User: The target is a HIT domain-containing protein.

Target sequence: MKINNCVFCDIHKLNNIFISENKNCFSILSNPSLTYGHSLVIPKRHIEKINELKEEEIISIFSEIIKLQEIILKKFKGCDIRQNYRPFIKDDYYKVSHLHFHLIPRKNEDELYQKSMIHEKTIFKFLHSEELNSIKEDIYGPTN

Starting minibinder: MSKKLKKILRDIFRFLIEFDKKYGDEDTEVQFTISYSEGRYYVDFYLSGLSDEEEREAFKELEKLFK

Co-folded model of the target and the binder:
Amino acid sequence: MKINNCVFCDIHKLNNIFISENKNCFSILSNPSLTYGHSLVIPKRHIEKINELKEEEIISIFSEIIKLQEIILKKFKGCDIRQNYRPFIKDDYYKVSHLHFHLIPRKNEDELYQKSMIHEKTIFKFLHSEELNSIKEDIYGPTN
Amino acid sequence: MSKKLKKILRDIFRFLIEFDKKYGDEDTEVQFTISYSEGRYYVDFYLSGLSDEEEREAFKELEKLFK
């Protein structure tokens, strides 16, 4: 089911940050971003709760997460995989109810390490299209 | 490496499914973070909106999964 006003329900509107897709999910760069190369894995169907996932959707999500982590680890020493599971809290500016999983490339002493998880809203950066295209090519381009 | 990550993800999803069954009508949340660095995986959880007893029970389940 697609939901009007959900930023993840129409993959065609996300083309400029799009990384890849498989049968039941897709991946994009996150904007706003916590670290260089912050990426998201998102089911194609609008799903808000884990128990709504079909088995084949779970397989697709795991497969895409593993794929992206392997690519990220070619260029970064670390990678966090995070999910904020809050199915009953209403959306705000930085929160989307459509289920998604974060992949967060990590470096020693990055800004996220230095500023504490409690104040992450102050670390998020909105990126311009040129920056997003550059990051996408750097991490996920064909030379990798 | 991918076998370890797949197992961790599977165990977390099992936990989240049970979490929905028990607390799905409450104003609750779970954050998990799987950190990979230098060949090792670390898993961390943050739980919010549970009573003290509910939180203790939830962390007991997590300890069983990740010990």

All structures and effects here are computed predictions, and none has been confirmed by experiment.

L9I/T33I in the binder: keep or toss, binding-wise?

Reply: Toss; predicted binding is far worse. In the starting design, binder L9 reaches from the first helix to target F62 and I65, while binder T33, on the first strand, rests against target D80. The mutant cannot be placed reliably on the target, so there are no new contacts to read, and neither edit can be blamed alone. The starting sequence remains the working design.

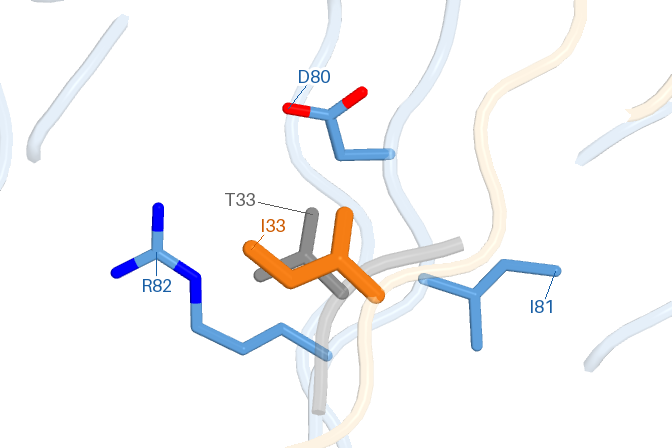
T33I beside target D80, I81 and R82, with the old side chain in gray, the new one in orange and target residues in blue. Throughout, dashed lines are the polar contacts of just the one model drawn; a bond that most other predictions lack is treated as absent in the text.

User: Should K21R/E29G be considered a gain-of-binding mutant?

Reply: Yes, it is predicted to gain binding, and both edits enter the working design. Binder position 21, in the first helix, has no lasting target contact as lysine or arginine. On the first strand, E29 lies against target R86, whereas G29 only grazes target Y85 and R86. These contacts do not explain the gain, and the two edits' effects cannot be separated.

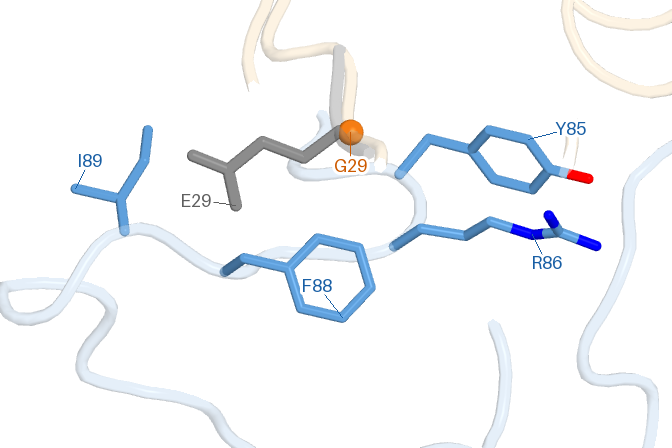
E29G with target Y85, R86, F88 and I89.

User: Does I34F tend to improve or spoil binding?

Reply: It spoils predicted binding badly, so I34 stays. This first-strand residue makes a backbone hydrogen bond with target I81 and also nestles against it. With phenylalanine, no dependable binding arrangement emerges. The ring may be too bulky to let the two strands pair.

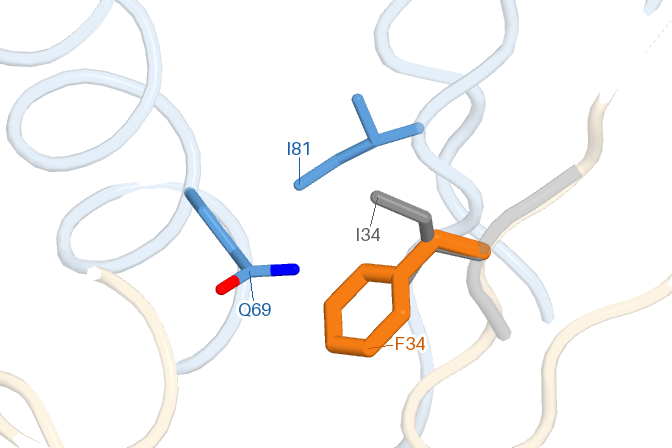
I34F with target Q69 and I81.

User: Would you expect L9R/F32Y to help this binder engage the target?

Reply: No, it should hinder engagement severely, and it is dropped. Binder L9 meets target F62 and I65, while binder F32 pairs its backbone with target Q83 and leans on target Q83 and F101. The mutant's placement is too uncertain to describe. Putting a charge and a hydroxyl into largely nonpolar surroundings is a plausible cause, though each edit's share is unknown.

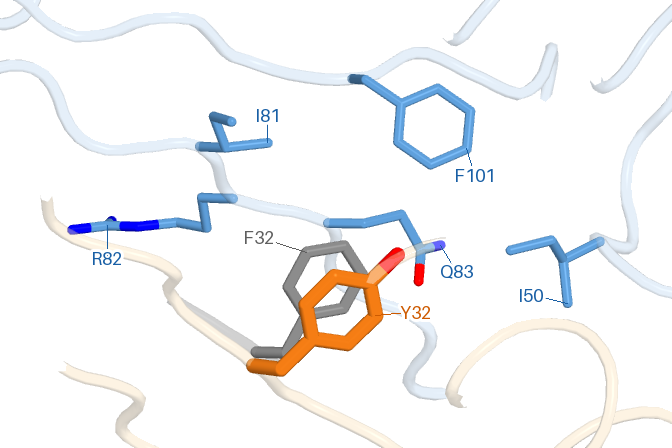
F32Y among target I50, I81, R82, Q83 and F101.

User: Does Q31N/Y36M give better affinity than the working design has?

Reply: No, predicted affinity is poorer, and neither edit is kept. Binder Q31 touches target R82 and hydrogen-bonds to target N84; the shorter N31 touches target N84 and R86 and bonds to the backbone of target Y85 instead. Further along the strand, M36 keeps the tyrosine's contact with target L73 but loses its backbone bond to target C79. Looser strand pairing may contribute, but either edit could be responsible.

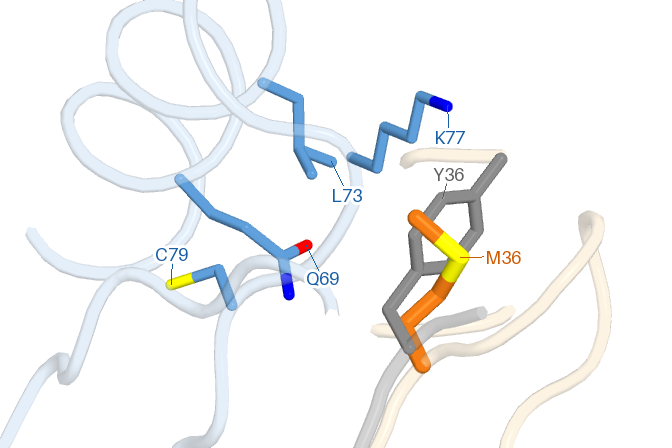
Y36M near target Q69, L73, K77 and C79.

User: Is this binder improved by F32H?

Reply: It appears not; modelled binding worsens, and F32 stays. Histidine preserves the backbone bond to target Q83 and the contacts with target Q83 and F101, even adding a hydrogen bond to that glutamine. However, the binder shifts. Its K6 gains a salt bridge to target E70, but its L5 leaves target I66 and I81, and its L9 trades target I65 for I66. The larger, nonpolar phenylalanine probably seats the binder better.

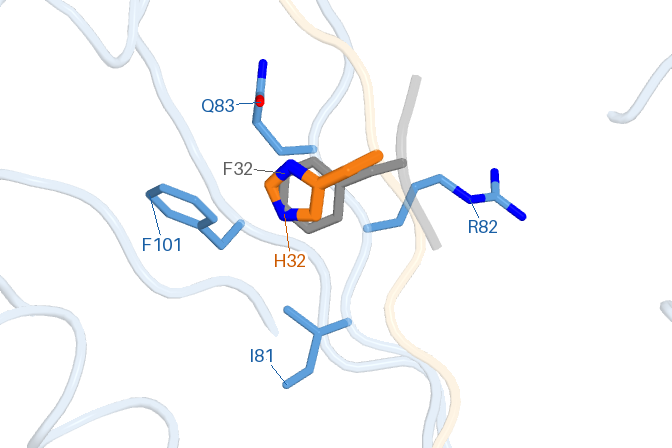
F32H with target I81, R82, Q83 and F101.

User: F13M: keep or toss, binding-wise?

Reply: Toss; computed binding falls sharply. From the binder's first helix, F13 fits into a hydrophobic cluster of target I50, I58, F62 and F101. Methionine reaches only I50 and F62 of these, and binder L9 loses target I65. A slender, flexible chain apparently cannot fill the space as the ring does.

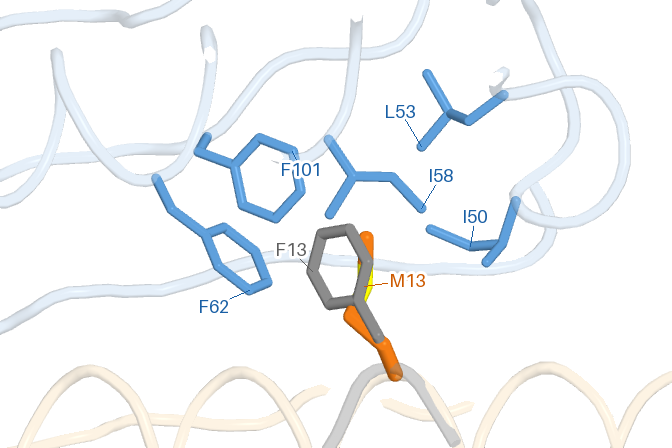
F13M among target I50, L53, I58, F62 and F101.

User: Should F13W be considered a gain-of-binding mutant?

Reply: No, it is predicted to lose binding, so F13 remains. Tryptophan holds on to target I50, I58 and F62 but misses target F101, while binder L5 picks up target Q69. The loss is smaller than with methionine, suggesting that this site likes an aromatic ring and fits phenylalanine's shape more closely.

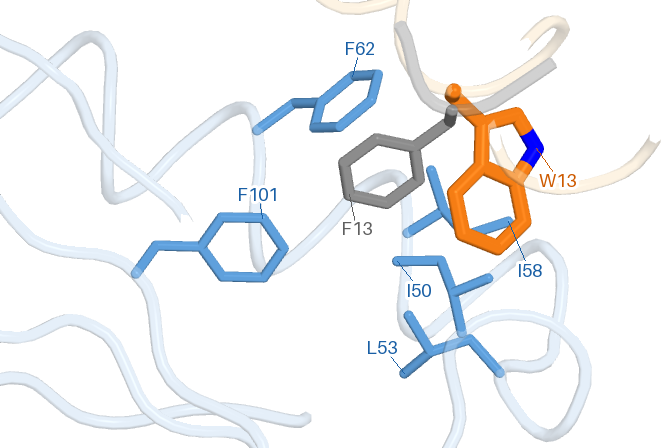
F13W among target I50, L53, I58, F62 and F101.

User: Does S2T/E26P tend to improve or spoil binding?

Reply: It tends to spoil it in the predictions, and both edits are left out. Binder S2, at the start of the first helix, only brushes target I66 and E70; T2 rests on the former and hydrogen-bonds to the latter. In the binder's loop, P26 turns a faint contact with target F88 into a backbone hydrogen bond. Binder D20 also gains a salt bridge to target K49. These added contacts leave the decline unexplained.

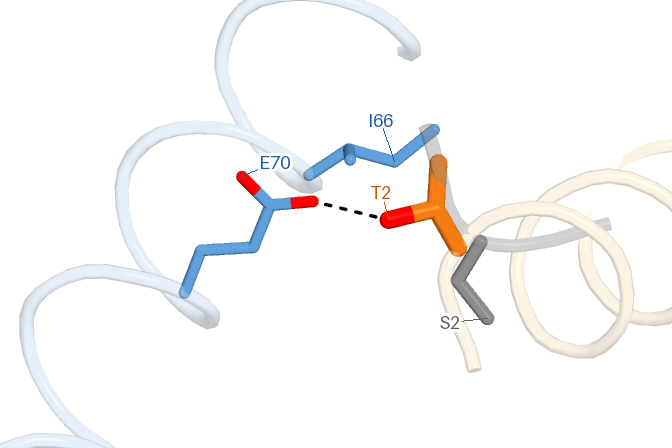
S2T beside target I66 and E70.

User: Would you expect V30M/T33R to help the binder engage the target?

Reply: No, it is expected to hinder engagement, so the working design stands. Binder position 30 keeps its backbone bond to target Y85 either way. Binder T33 lies against target D80, but R33 sits against the positively charged target R82, which loses its contact with binder Q31. Charge repulsion is a reasonable suspect, although V30M may also matter.

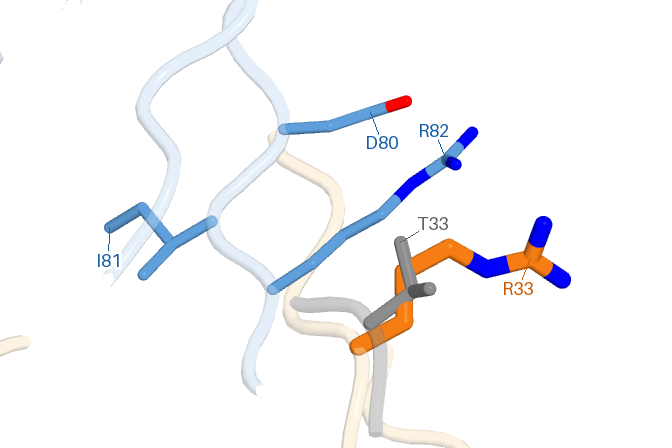
T33R with target D80, I81 and R82.

User: Does D27Y give better affinity than the working design has?

Reply: Yes, predicted affinity is better, and D27Y joins K21R/E29G in the working design. In the loop before the binder's first strand, D27 scarcely reaches target F88, whereas Y27 settles against target Y85. Binder D20 gains a salt bridge with target K49 and a contact with target N51, although binder L16 and I17 leave target I50. The meeting of two aromatic residues and the new charge pair probably outweigh that loss.

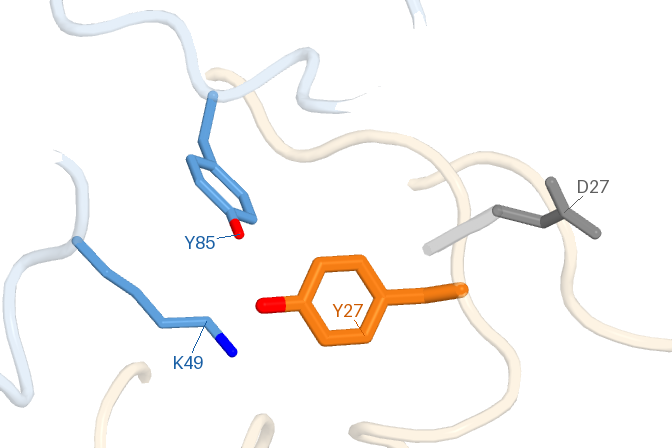
D27Y with target K49 and Y85, the old binder superimposed on the new pose.

User: Is this binder improved by R10K/T28A?

Reply: It appears not; predicted binding is much worse, and the pair is discarded. In the binder's first helix, K10 makes fuller contact with target F62 than R10 does. At the start of the first strand, T28 rests on target F88, but A28 only skims target P87 and F88. Binder D20 also exchanges its bonds to target K49 and N51 for one to target Y85. This mutant alone cannot show which edit is responsible.

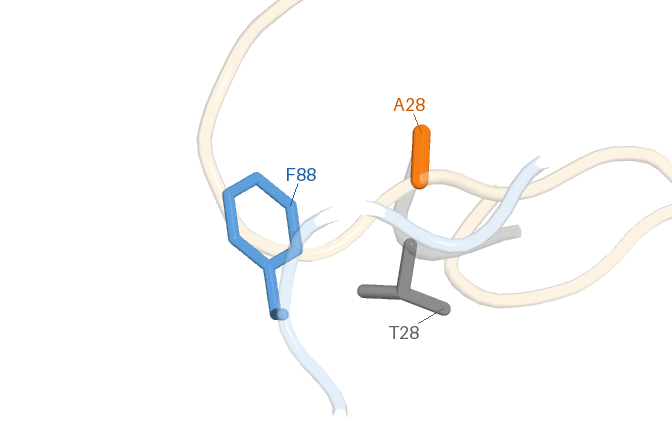
T28A beside target F88.

User: L9I on its own: keep or toss, binding-wise?

Reply: Toss; modelled binding worsens. Both side chains touch target F62, so the contacts offer no clear reason. Isoleucine branches next to the backbone and may suit the binder's helix less well than leucine. It could have contributed to the larger loss with L9I/T33I, though that mutant has a different background.

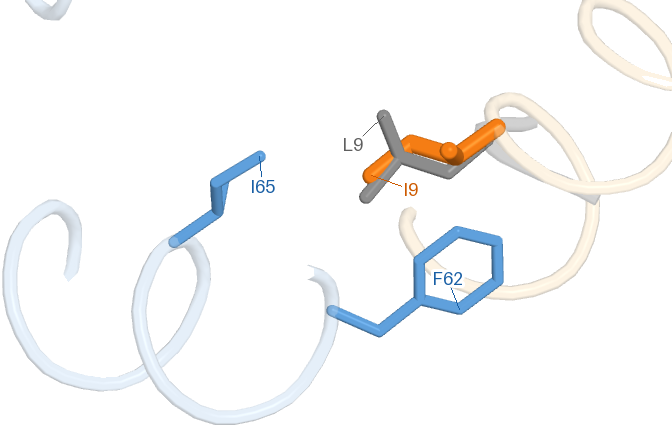
L9I beside target F62 and I65.

User: Should T28A alone be considered a gain-of-binding mutant?

Reply: No, it loses a great deal of predicted binding, so T28 stays. Alanine again retains only a trace of the contact with target F88, and binder D20 again gives up target K49 and its hydrogen bond to target N51 in favor of target Y85. This edit is enough for a large loss, perhaps because threonine helps position this whole end of the binder.

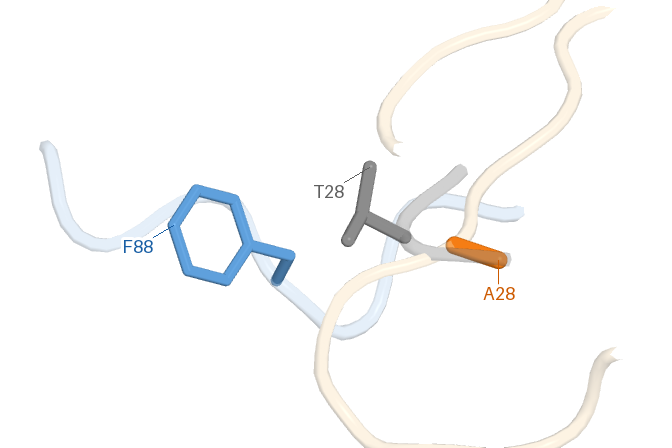
T28A as a single edit, with target F88.

User: Does Y27K/E38M tend to improve or spoil binding?

Reply: It tends to spoil computed binding, and neither edit is adopted. Binder K27 lacks the tyrosine's contact with target Y85 and only grazes target F88. Binder D20 no longer lies snugly against target K49, nor binder T28 against target F88. Position 38, in another binder loop, hardly reaches target K77 in either form, so losing the tyrosine is the likelier cause, though it is not isolated.

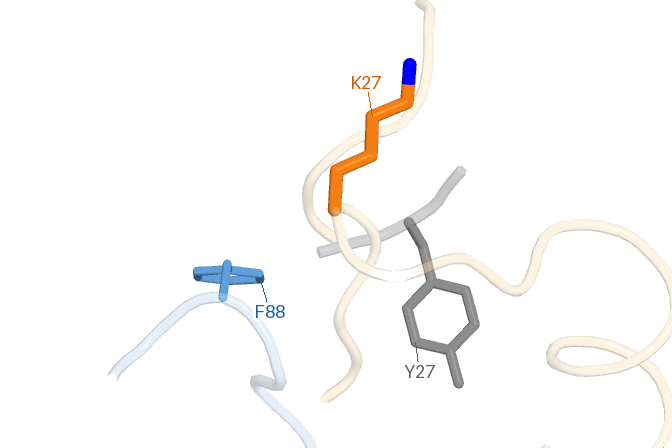
Y27K with target F88, the old binder superimposed on the new pose.

User: Would you expect E55L to help the binder engage the target?

Reply: No, it is predicted to hinder engagement, so E55 stays. This position in the binder's second helix has no persistent target contact before or after. Even so, binder Y27 loses target Y85 and binder D20 loosens from target K49 and N51, while binder L16 regains target I50. The effect seems indirect, and its route is unclear.

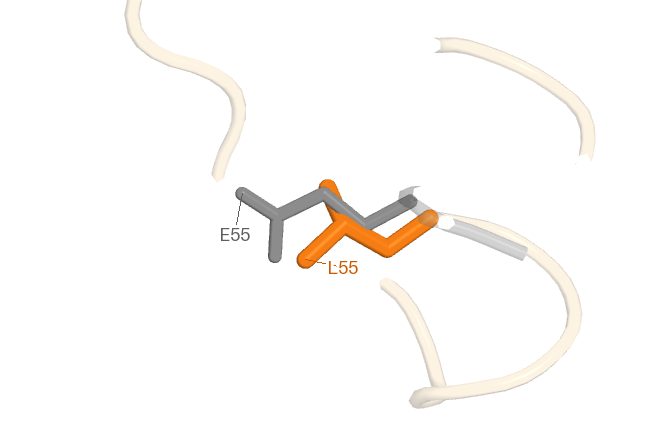
E55L, with no target residue near enough to be drawn.

User: Does R10K alone give better affinity than the working design has?

Reply: No, predicted affinity is about equal, and R10 is retained. Lysine lies against target F62, which arginine only brushes, but that brings no evident benefit. This supports T28A as the source of the loss in R10K/T28A.

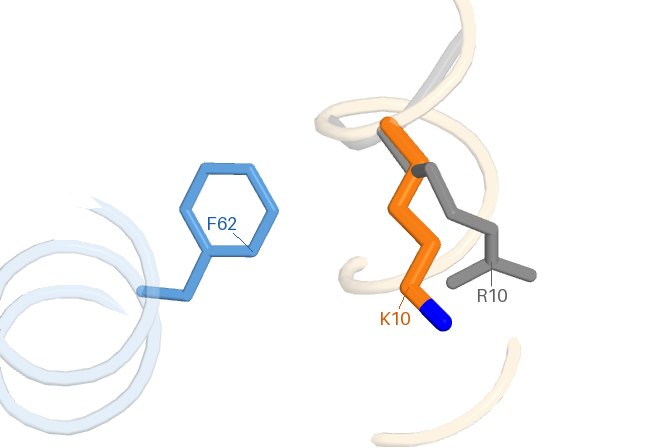
R10K beside target F62.

User: Is this binder improved by Y41P?

Reply: It appears not; predicted binding drops steeply, and Y41 stays. From the binder's second strand, tyrosine leans on target Q69 and hydrogen-bonds to it, whereas proline makes no stable target contact. Binder Y27 and T28 also lose target Y85 and F88, respectively. Proline lacks a backbone amide hydrogen, so it may disturb the binder's sheet as well.

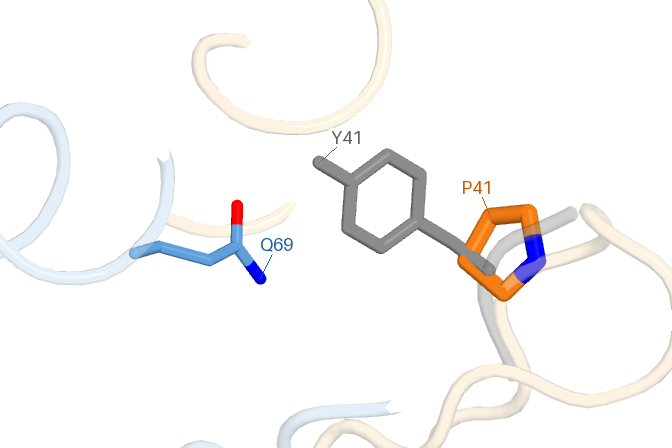
Y41P beside target Q69.

User: E26P/T28A: keep or toss, binding-wise?

Reply: Toss; binding is predicted to worsen. Binder loop position 26 has no lasting target contact as either residue here. A28 loses the threonine's contact with target F88 and only skims target Y85 and P87, while binder Y27 comes away from target Y85. The loss is milder than with T28A alone, so proline may compensate partly, though the contacts do not show how.

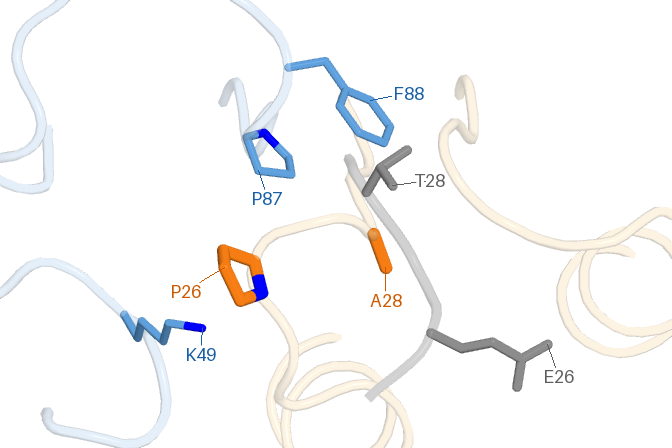
E26P/T28A with target K49, P87 and F88.

User: Which design comes out best overall?

Reply: The one carrying K21R/D27Y/E29G. It is predicted to bind far better than the starting design, and its interface is modelled with confidence.

Final sequence: MSKKLKKILRDIFRFLIEFDRKYGDEYTGVQFTISYSEGRYYVDFYLSGLSDEEEREAFKELEKLFK

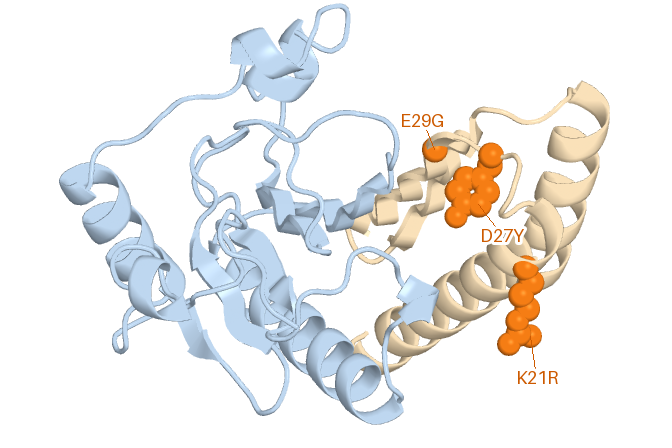
The whole final complex, with the target in pale blue, the binder in pale orange and side chains that differ from the start as orange spheres.

User: What does this target want from a binder?

Reply: The predictions favor a binder strand that pairs with the target's own, with backbone bonds from binder V30, F32, I34 and Y36 to target Y85, Q83, I81 and C79, respectively. Along it, they prefer nonpolar phenylalanine at 32 and compact isoleucine at 34. The binder's helix covers the neighboring hydrophobic surface, with leucine at 9 against target F62 and phenylalanine at 13 among target I50, I58, F62 and F101.

Around that core, they favor tyrosine at binder 27 against target Y85, threonine at 28 against target F88, and tyrosine at 41 bonding to target Q69. Binder D20 pairs with target K49 in the best design, though no edit tests it directly, and K21R/E29G is supported only as a pair.

They argue against resizing F13, enlarging I34, trimming T28, replacing E55 with leucine or putting proline at 41. Polar replacements for F32 also fare poorly, as does arginine at 9 or 33, though both arginines appear only alongside other edits. Extra contacts alone do not ensure better predicted binding; the favored designs keep the strand pairing and hydrophobic core intact.